# Fitting a helical minibinder to a PhnB-like protein

This site on a PhnB-like domain-containing protein from the Bacteroidota/Chlorobiota group mixes methionines and aromatic rings with charged side chains. A binder has to cover the greasy surface without stripping water from polar groups and leaving them unpaired.

The target sequence: MASFQHNQNKVTPCLWFNNNADEAANYYCSLFNNSKIISKSNVMVEFELEGLRILGLNGGPQFPHTEAFSLIVECTDQHELDQLWHSLIADGGSEGRCGWCKDKFGLSWQLIPSGFYRMMSEGTHIQKQKVMDALMPMNKIVLEDLEKAFKSD

The starting minibinder, 72 residues long: SERERLERELRDHIEEGLDMFDDLSARLKRELAAAGSDAGKEEARAAASRRFYPLLAWLLRGFHERKDAIDQ

Structure prediction before any mutation:
């Protein structure tokens, strides 16, 4: 049996929020099926997204998020990617380039379809080049357009 | 022109990334050929996936920096 490591790992990411960590944690948990709030207080909230334990700290306005930290989601298909993308950029979030986006709390995300990984690991040099050319103008990644580029002769 | 130089630098960054992905592909092919079982092949693909994410992060960061310079 694979051991259940308790959510007591030695290393836990701590995300700074402008006193809205509870709102943020509830929002993120609404986006992922295997997620939960573990505990909460006025100072912080502990939550879990797809097995990743995160502490949200109500630290106030002084430490905004930057692109220096991001969460990568390997999306299984375009439907999942589309739903997450539109949810994350809603209500004050914004699009970025090549699968990057920023949510309304300023946290950066990368939504990457697993098919893109396969194309870049298994394709010929020319196929990879065509996929990258198709990717360059994208914000949200559209897997079908990458597949068309991959298969083009 | 300055725009032409910047576009050439972006292309060179992409080509460097493609060369790195070619190395990843060649390594995966060798590991699949050497695997004696379906479990060994699955492990080879998982290892390739772990190598993929850092290369992708480096490529996309360099792309963003260079694309921003072109668009100014």
């Amino acid at each position: 049996m694979a051991s259940f490591q308790h959510n007591q790992n030695k290393v836990t990411p701590c995300l700074w929020f402008n006193n809205n960590a509870d709102e943020a944690a509830n929002y993120y948990c609404s986006l992922f099926n295997n997620s939960k709030i573990i505990s909460k207080s006025n100072v912080m909230v502990e939550f879990e997204l797809e097995g990743l334990r995160i502490l949200g700290l109500n630290g106030g306005p002084q430490f905004p998020h930057t692109e220096a930290f991001s969460l990568i989601v390997e999306c299984t298909d375009q439907h999942e990617l589309d739903q997450l993308w539109h949810s994350l950029i809603a209500d004050g979030g914004s699009e970025g380039r090549c699968g990057w986006c920023k949510d309304k709390f300023g946290l950066s995300w990368q939504l990457i379809p697993s098919g893109f990984y396969r194309m870049m690991s298994e394709g010929t040099h020319i196929q990879k080049q065509k996929v990258m050319d198709a990717l360059m103008p994208m914000n949200k990644i559209v897997l079908e357009d990458l597949e068309k580029a991959f298969k083009s002769d | 022109s300055e725009r032409e130089r910047l576009e050439r630098e972006l292309r060179d960054h992409i080509e460097e990334g493609l060369d790195m992905f070619d190395d990843l592909s060649a390594r995966l092919k060798r590991e699949l050929a050497a695997a004696g079982s379906d479990a060994g092949k699955e492990e080879a693909r998982a290892a390739a996936s772990r190598r993929f994410y850092p290369l992708l992060a480096w490529l996309l960061r360099g792309f963003h920096e260079r694309k921003d310079a072109i668009d100014q």

All structures and outcomes here are computed, and none is measured. Each trial mutates the binder and compares it with the baseline, the best design up to that point.

## Trial 1: Asp22Met

Asp22, on the binder's first helix, hydrogen-bonds to target His125 and forms a salt bridge with target Lys128. Methionine here is a large predicted setback. The variant cannot be placed reliably, but losing both polar interactions is the likely cause. Asp22 stays.

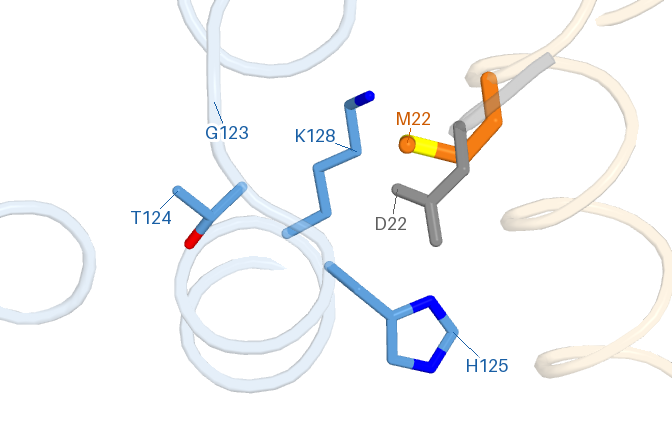
Asp22Met near target His125 and Lys128, with the old side chain gray, the new one orange and target residues blue. Dashes in these pictures mark polar contacts in a single prediction; the description keeps to bonds found in a majority of the models.

## Trial 2: Leu28Phe

Further along that helix, Leu28 only grazes target Ser121 and Glu122. Phenylalanine at this edge is predicted to disfavor binding. With no trustworthy model of the complex, crowding by the ring is only a guess, and leucine remains.

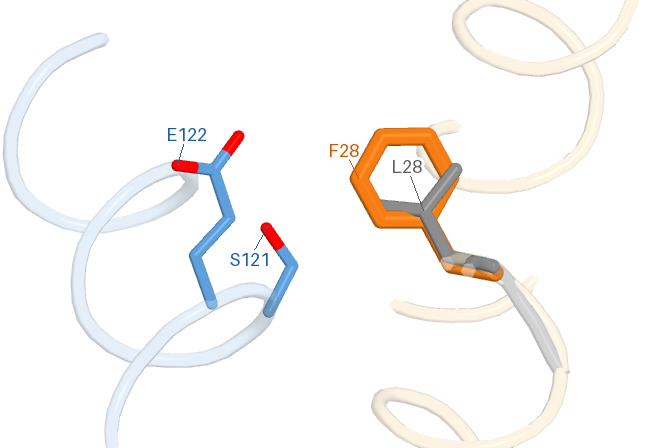
Leu28Phe, laid onto the baseline's pose, beside target Ser121 and Glu122.

## Trial 3: Ser49Arg

Ser49, on the binder's second helix, hardly reaches target Tyr117. Arginine registers as a computed improvement on the baseline. It lies against Tyr117 and forms a salt bridge with target Glu74, so both its length and its charge probably help. Arg49 is carried forward.

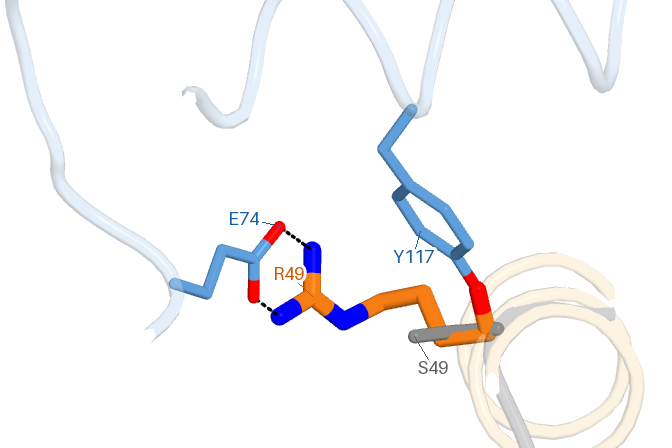
Ser49Arg with target Glu74 and Tyr117.

## Trial 4: Ala48Tyr

Next door, the binder's Ala48 also just brushes target Tyr117. Compared with the baseline, the tyrosine variant gains predicted affinity. Tyr48 rests against target Tyr117 and Ser121 and hydrogen-bonds to the backbone of both, while binder Ser25 settles against Ser121. The ring appears to cover surface that a methyl group cannot reach, and it joins the baseline.

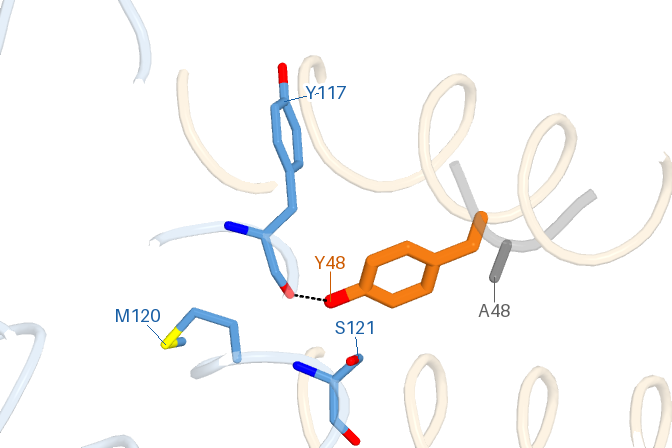
Ala48Tyr among target Tyr117, Met120 and Ser121.

## Trial 5: Tyr48Phe

This mutation removes the hydroxyl linking Tyr48 to the target backbone. The model suggests that recognition is essentially unaffected. Phe48 keeps only the contact with target Ser121, but binder Tyr53 now touches and hydrogen-bonds to target Tyr117, which may compensate. The baseline keeps Tyr48.

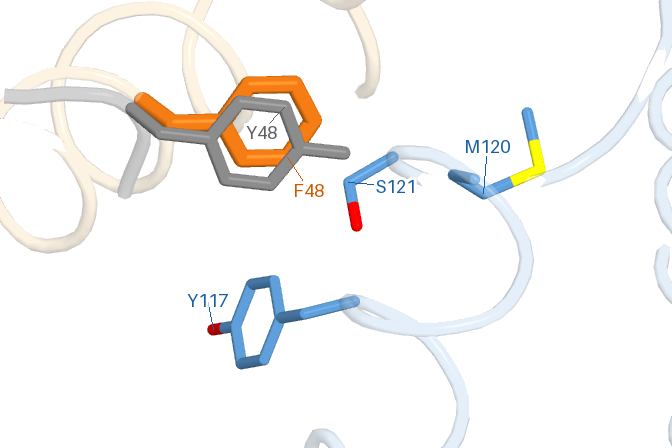
Tyr48Phe beside target Tyr117, Met120 and Ser121.

## Trial 6: Phe52Leu

Phe52, on the second helix, sits against a hydrophobic cluster of target Phe116, Tyr117 and Met120. Leucine amounts to a predicted setback. It reaches both aromatics but not Met120, and new contacts from binder Ile14, Phe21 and Arg49 apparently fail to make up for the poorer coverage. Phe52 stays.

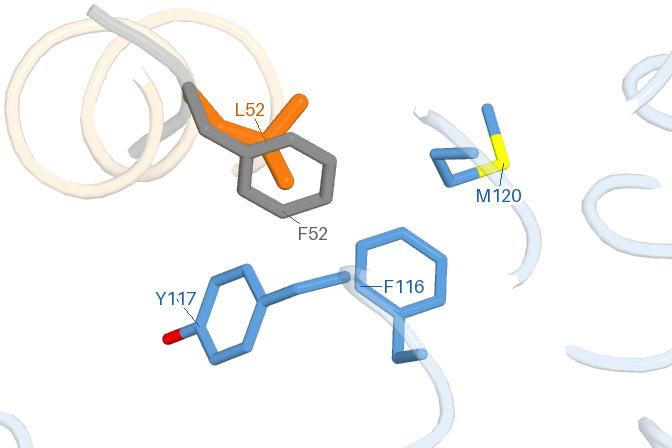
Phe52Leu against target Phe116, Tyr117 and Met120.

## Trial 7: Tyr53His

In the baseline, binder Tyr53 leans on Ile72 in a target strand. Histidine in this spot favors binding in the model. It keeps that contact, adds target Ile112 and Tyr117, and hydrogen-bonds to the latter. Binder Arg49 also fits closer to target Glu74, though Tyr48 loses its bond to the Tyr117 backbone. The smaller polar ring seems better suited to the space between strands and helix, and His53 is adopted.

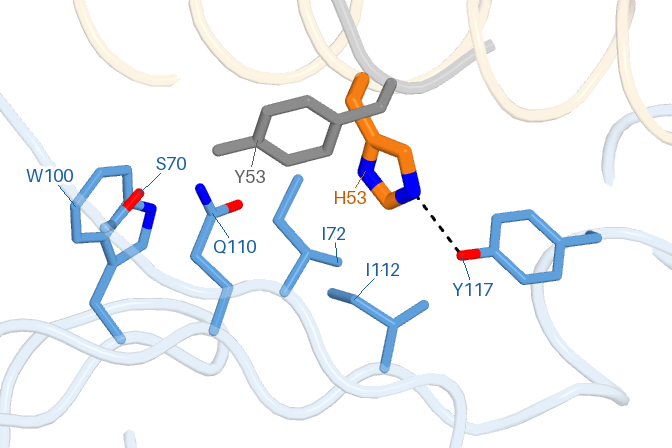
Tyr53His among target residues including Ile72, Ile112 and Tyr117.

## Trial 8: Phe63Tyr

Late in the second helix, Phe63 contacts target Met136. Tyrosine comes out about level with the baseline in the prediction. Its ring makes the same contact and its hydroxyl finds no target partner, which plausibly explains the tie. Phe63 is retained.

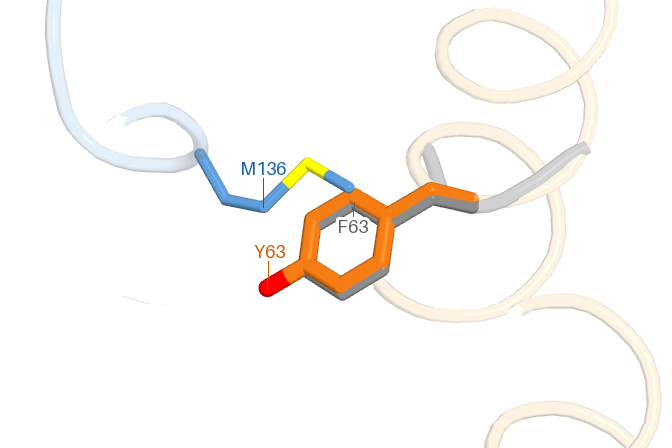
Phe63Tyr next to target Met136.

## Trial 9: Leu18Asn

Leu18, on the first helix, nestles among target His125, Lys128 and Gln129. Relative to the baseline, asparagine brings a large loss of predicted affinity. Of those partners it keeps only Gln129, and binder Glu15 loses its hydrogen bond to His125. These polar target residues still offer a ring face and methylene groups, which leucine probably covers better. Leu18 stays.

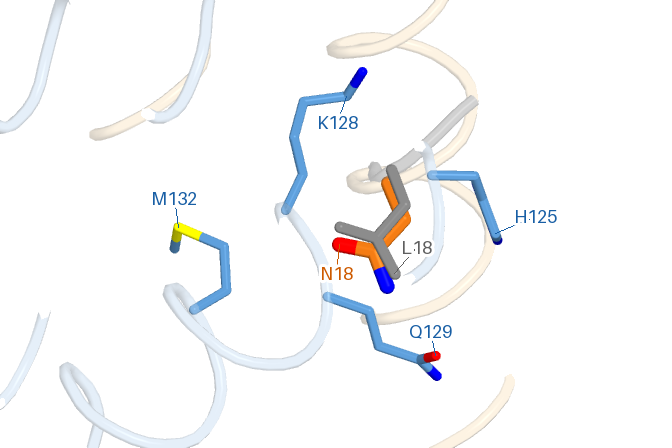
Leu18Asn with target His125, Lys128, Gln129 and Met132.

## Trial 10: Phe52Val

Valine replaces the binder ring that spans target Phe116, Tyr117 and Met120. The model suggests this hinders recognition. Val52 reaches only Tyr117, and binder His53 loses touch with target Ile112. Like leucine, valine seems too small for the cluster, so phenylalanine remains.

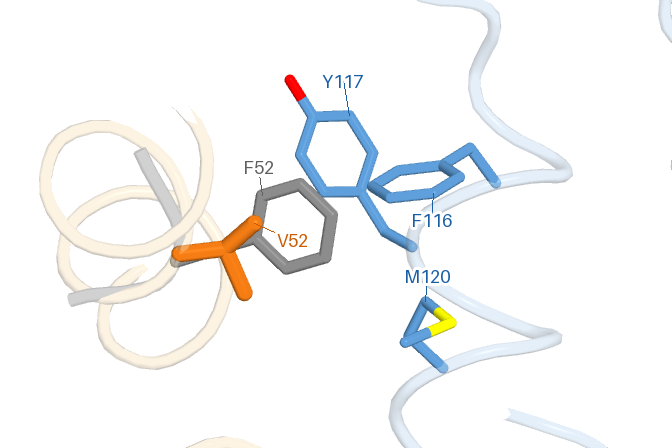
Phe52Val facing target Phe116, Tyr117 and Met120.

## Trial 11: Tyr48Phe

With His53 now in the binder, Tyr48 touches target Tyr117 and Ser121 and bonds to the Ser121 backbone. Removing its hydroxyl in this setting is a predicted setback. Phe48 merely touches Ser121, binder Ser25 loses its bonds to the backbone of target Met120 and Ser121, and His53 parts from target Ile112.

The same mutation is neutral in trial 5, perhaps because Tyr53 could pick up Tyr117 in compensation, whereas His53 already engages it. Tyr48 stays.

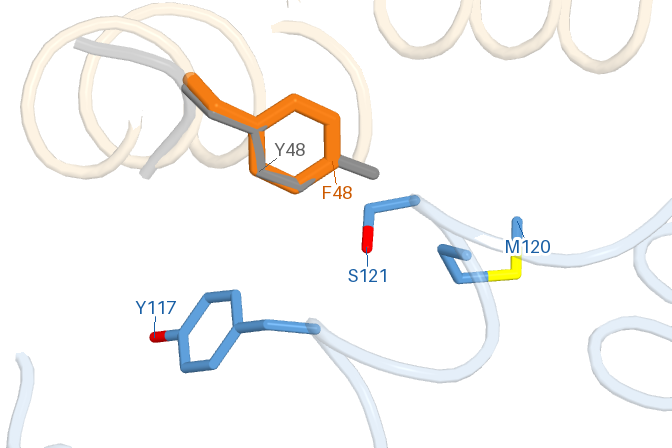
Tyr48Phe near target Tyr117, Met120 and Ser121.

## Trial 12: Leu18Asp

Here a carboxylate replaces the leucine lying against target His125, Lys128 and Gln129. At this part of the interface it is predicted to disfavor binding. Asp18 retains His125 and Gln129 and hydrogen-bonds to the latter, which may be why it costs less than asparagine. However, neither it nor binder Phe21 now rests on Lys128, and binder Glu15 again loses its bond to His125. Leucine is kept.

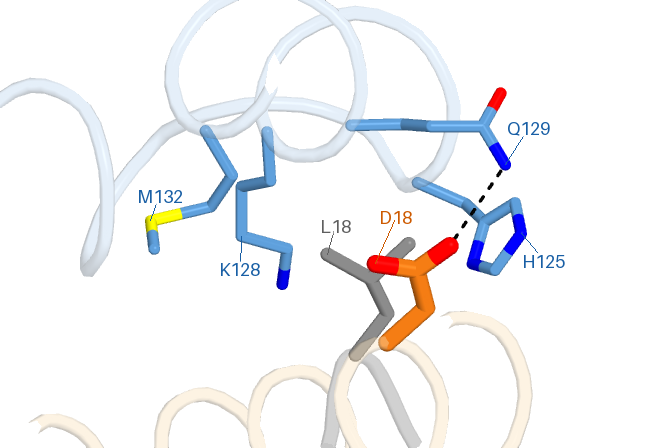
Leu18Asp among target His125, Lys128, Gln129 and Met132.

## Trial 13: Tyr48Met

A flexible thioether replaces the tyrosine that meets target Tyr117 and Ser121. The computed result is a large regression from the baseline. Met48 touches only Ser121, with no hydrogen bond. Phe48 does the same, so contacts alone do not explain the steeper fall, though a rigid ring may matter. Tyr48 remains.

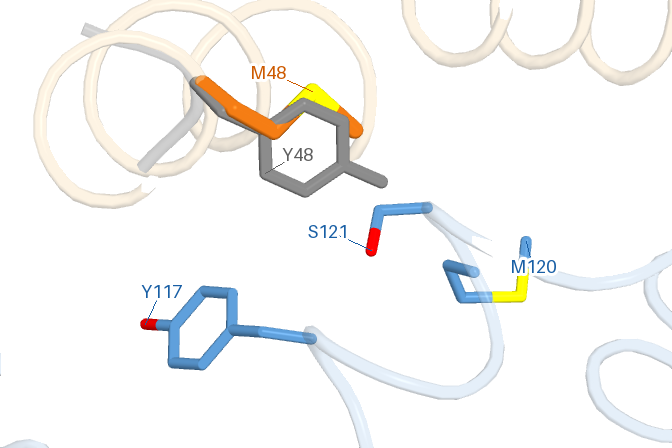
Tyr48Met with target Tyr117, Met120 and Ser121.

## Trial 14: Asp22Glu

This mutation lengthens the acid paired with target His125 and Lys128 by a methylene. Against the baseline, the variant loses predicted affinity. Glu22 keeps the salt bridge but now bonds to the His125 backbone, and binder Ser25 loses its bond to Lys128. The network seems to depend on reach as well as charge, and Asp22 stays.

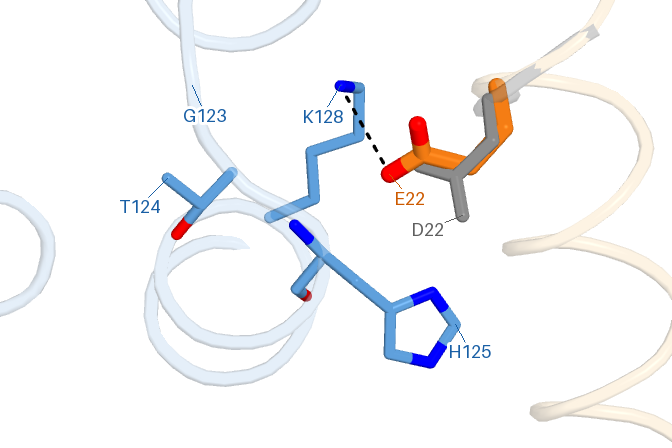
Asp22Glu beside target His125 and Lys128.

## Trial 15: Leu60Ser

Leu60, on the second helix, contacts the target's sulfur-bearing Cys98 and Met136. The model suggests that serine enhances recognition. Ser60 keeps both contacts, binder His64 gains a hydrogen bond to the Met136 backbone, and binder His53 trades target Ile112 for Glu74. The benefit may be indirect, with less bulk letting the helix seat differently. Ser60 enters the baseline.

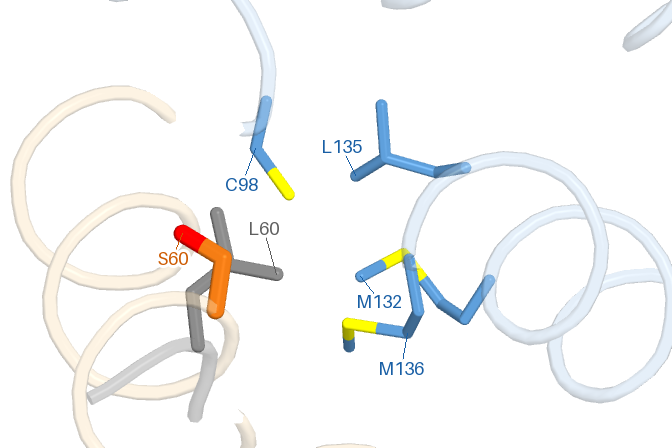
Leu60Ser near target Cys98, Met132, Leu135 and Met136.

## Trial 16: Asp19Asn

Asp19, on the first helix, makes only glancing contact with target His125. Its amide counterpart is a neutral change in the prediction. Asn19 is equally peripheral, suggesting that the charge contributes little. Asp19 is retained.

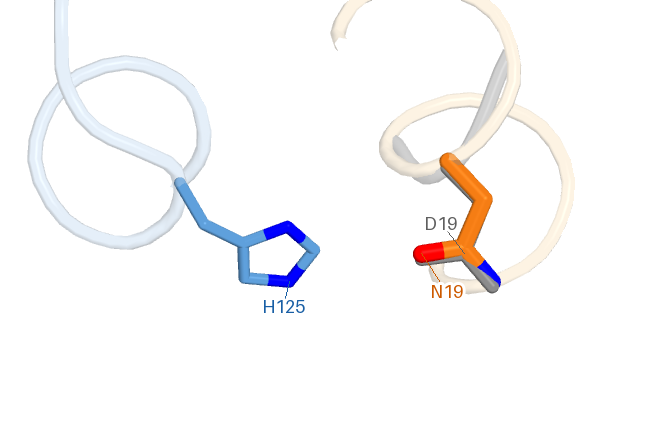
Asp19Asn next to target His125.

## Trial 17: Ser25Ala

Binder Ser25 hydrogen-bonds to target Lys128 and to the backbone of target Met120 and Ser121. Alanine here has little influence on predicted binding. It loses those bonds but still touches Ser121, while binder Tyr48 regains its bond to the target's Tyr117 backbone. The serine's bonds may only just repay the cost of shedding water. Ser25 stays.

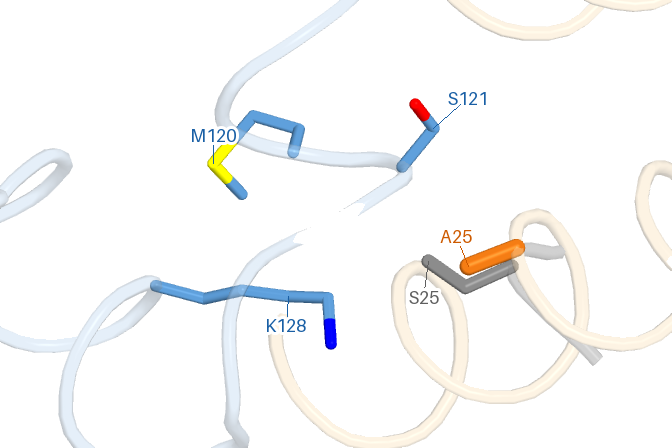
Ser25Ala with target Met120, Ser121 and Lys128.

## The final design and what the target wants

The best design carries Ala48Tyr/Ser49Arg/Tyr53His/Leu60Ser. It is predicted to be far better than the start, with a confidently modelled interface.

Its sequence: SERERLERELRDHIEEGLDMFDDLSARLKRELAAAGSDAGKEEARAAYRRRFHPLLAWLSRGFHERKDAIDQ

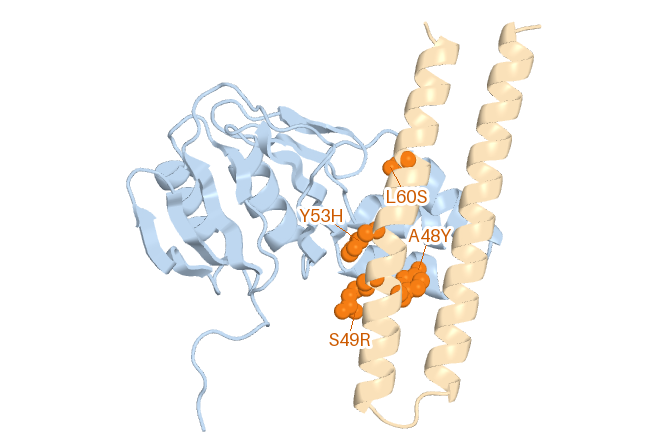
The final complex, with the target pale blue, the binder pale orange and side chains that differ from the start as orange spheres.

On the binder's first helix, the predictions favor a hydrophobic leucine at 18 and a short acid at 22, both addressing target His125 and Lys128. On the second, they favor tyrosine at 48, arginine at 49 and histidine at 53 around target Tyr117, with the arginine also pairing with target Glu74. Position 52 does best with phenylalanine spanning the hydrophobic cluster, and position 60 with a small serine beside target Cys98 and Met136.

Conservative changes at binder positions 19, 25 and 63 make little computed difference. The predictions argue against short polar residues at 18, a longer or uncharged residue at 22, phenylalanine at 28, smaller aliphatic side chains at 52, and giving up the ring at 48 or, once His53 is present, its hydroxyl.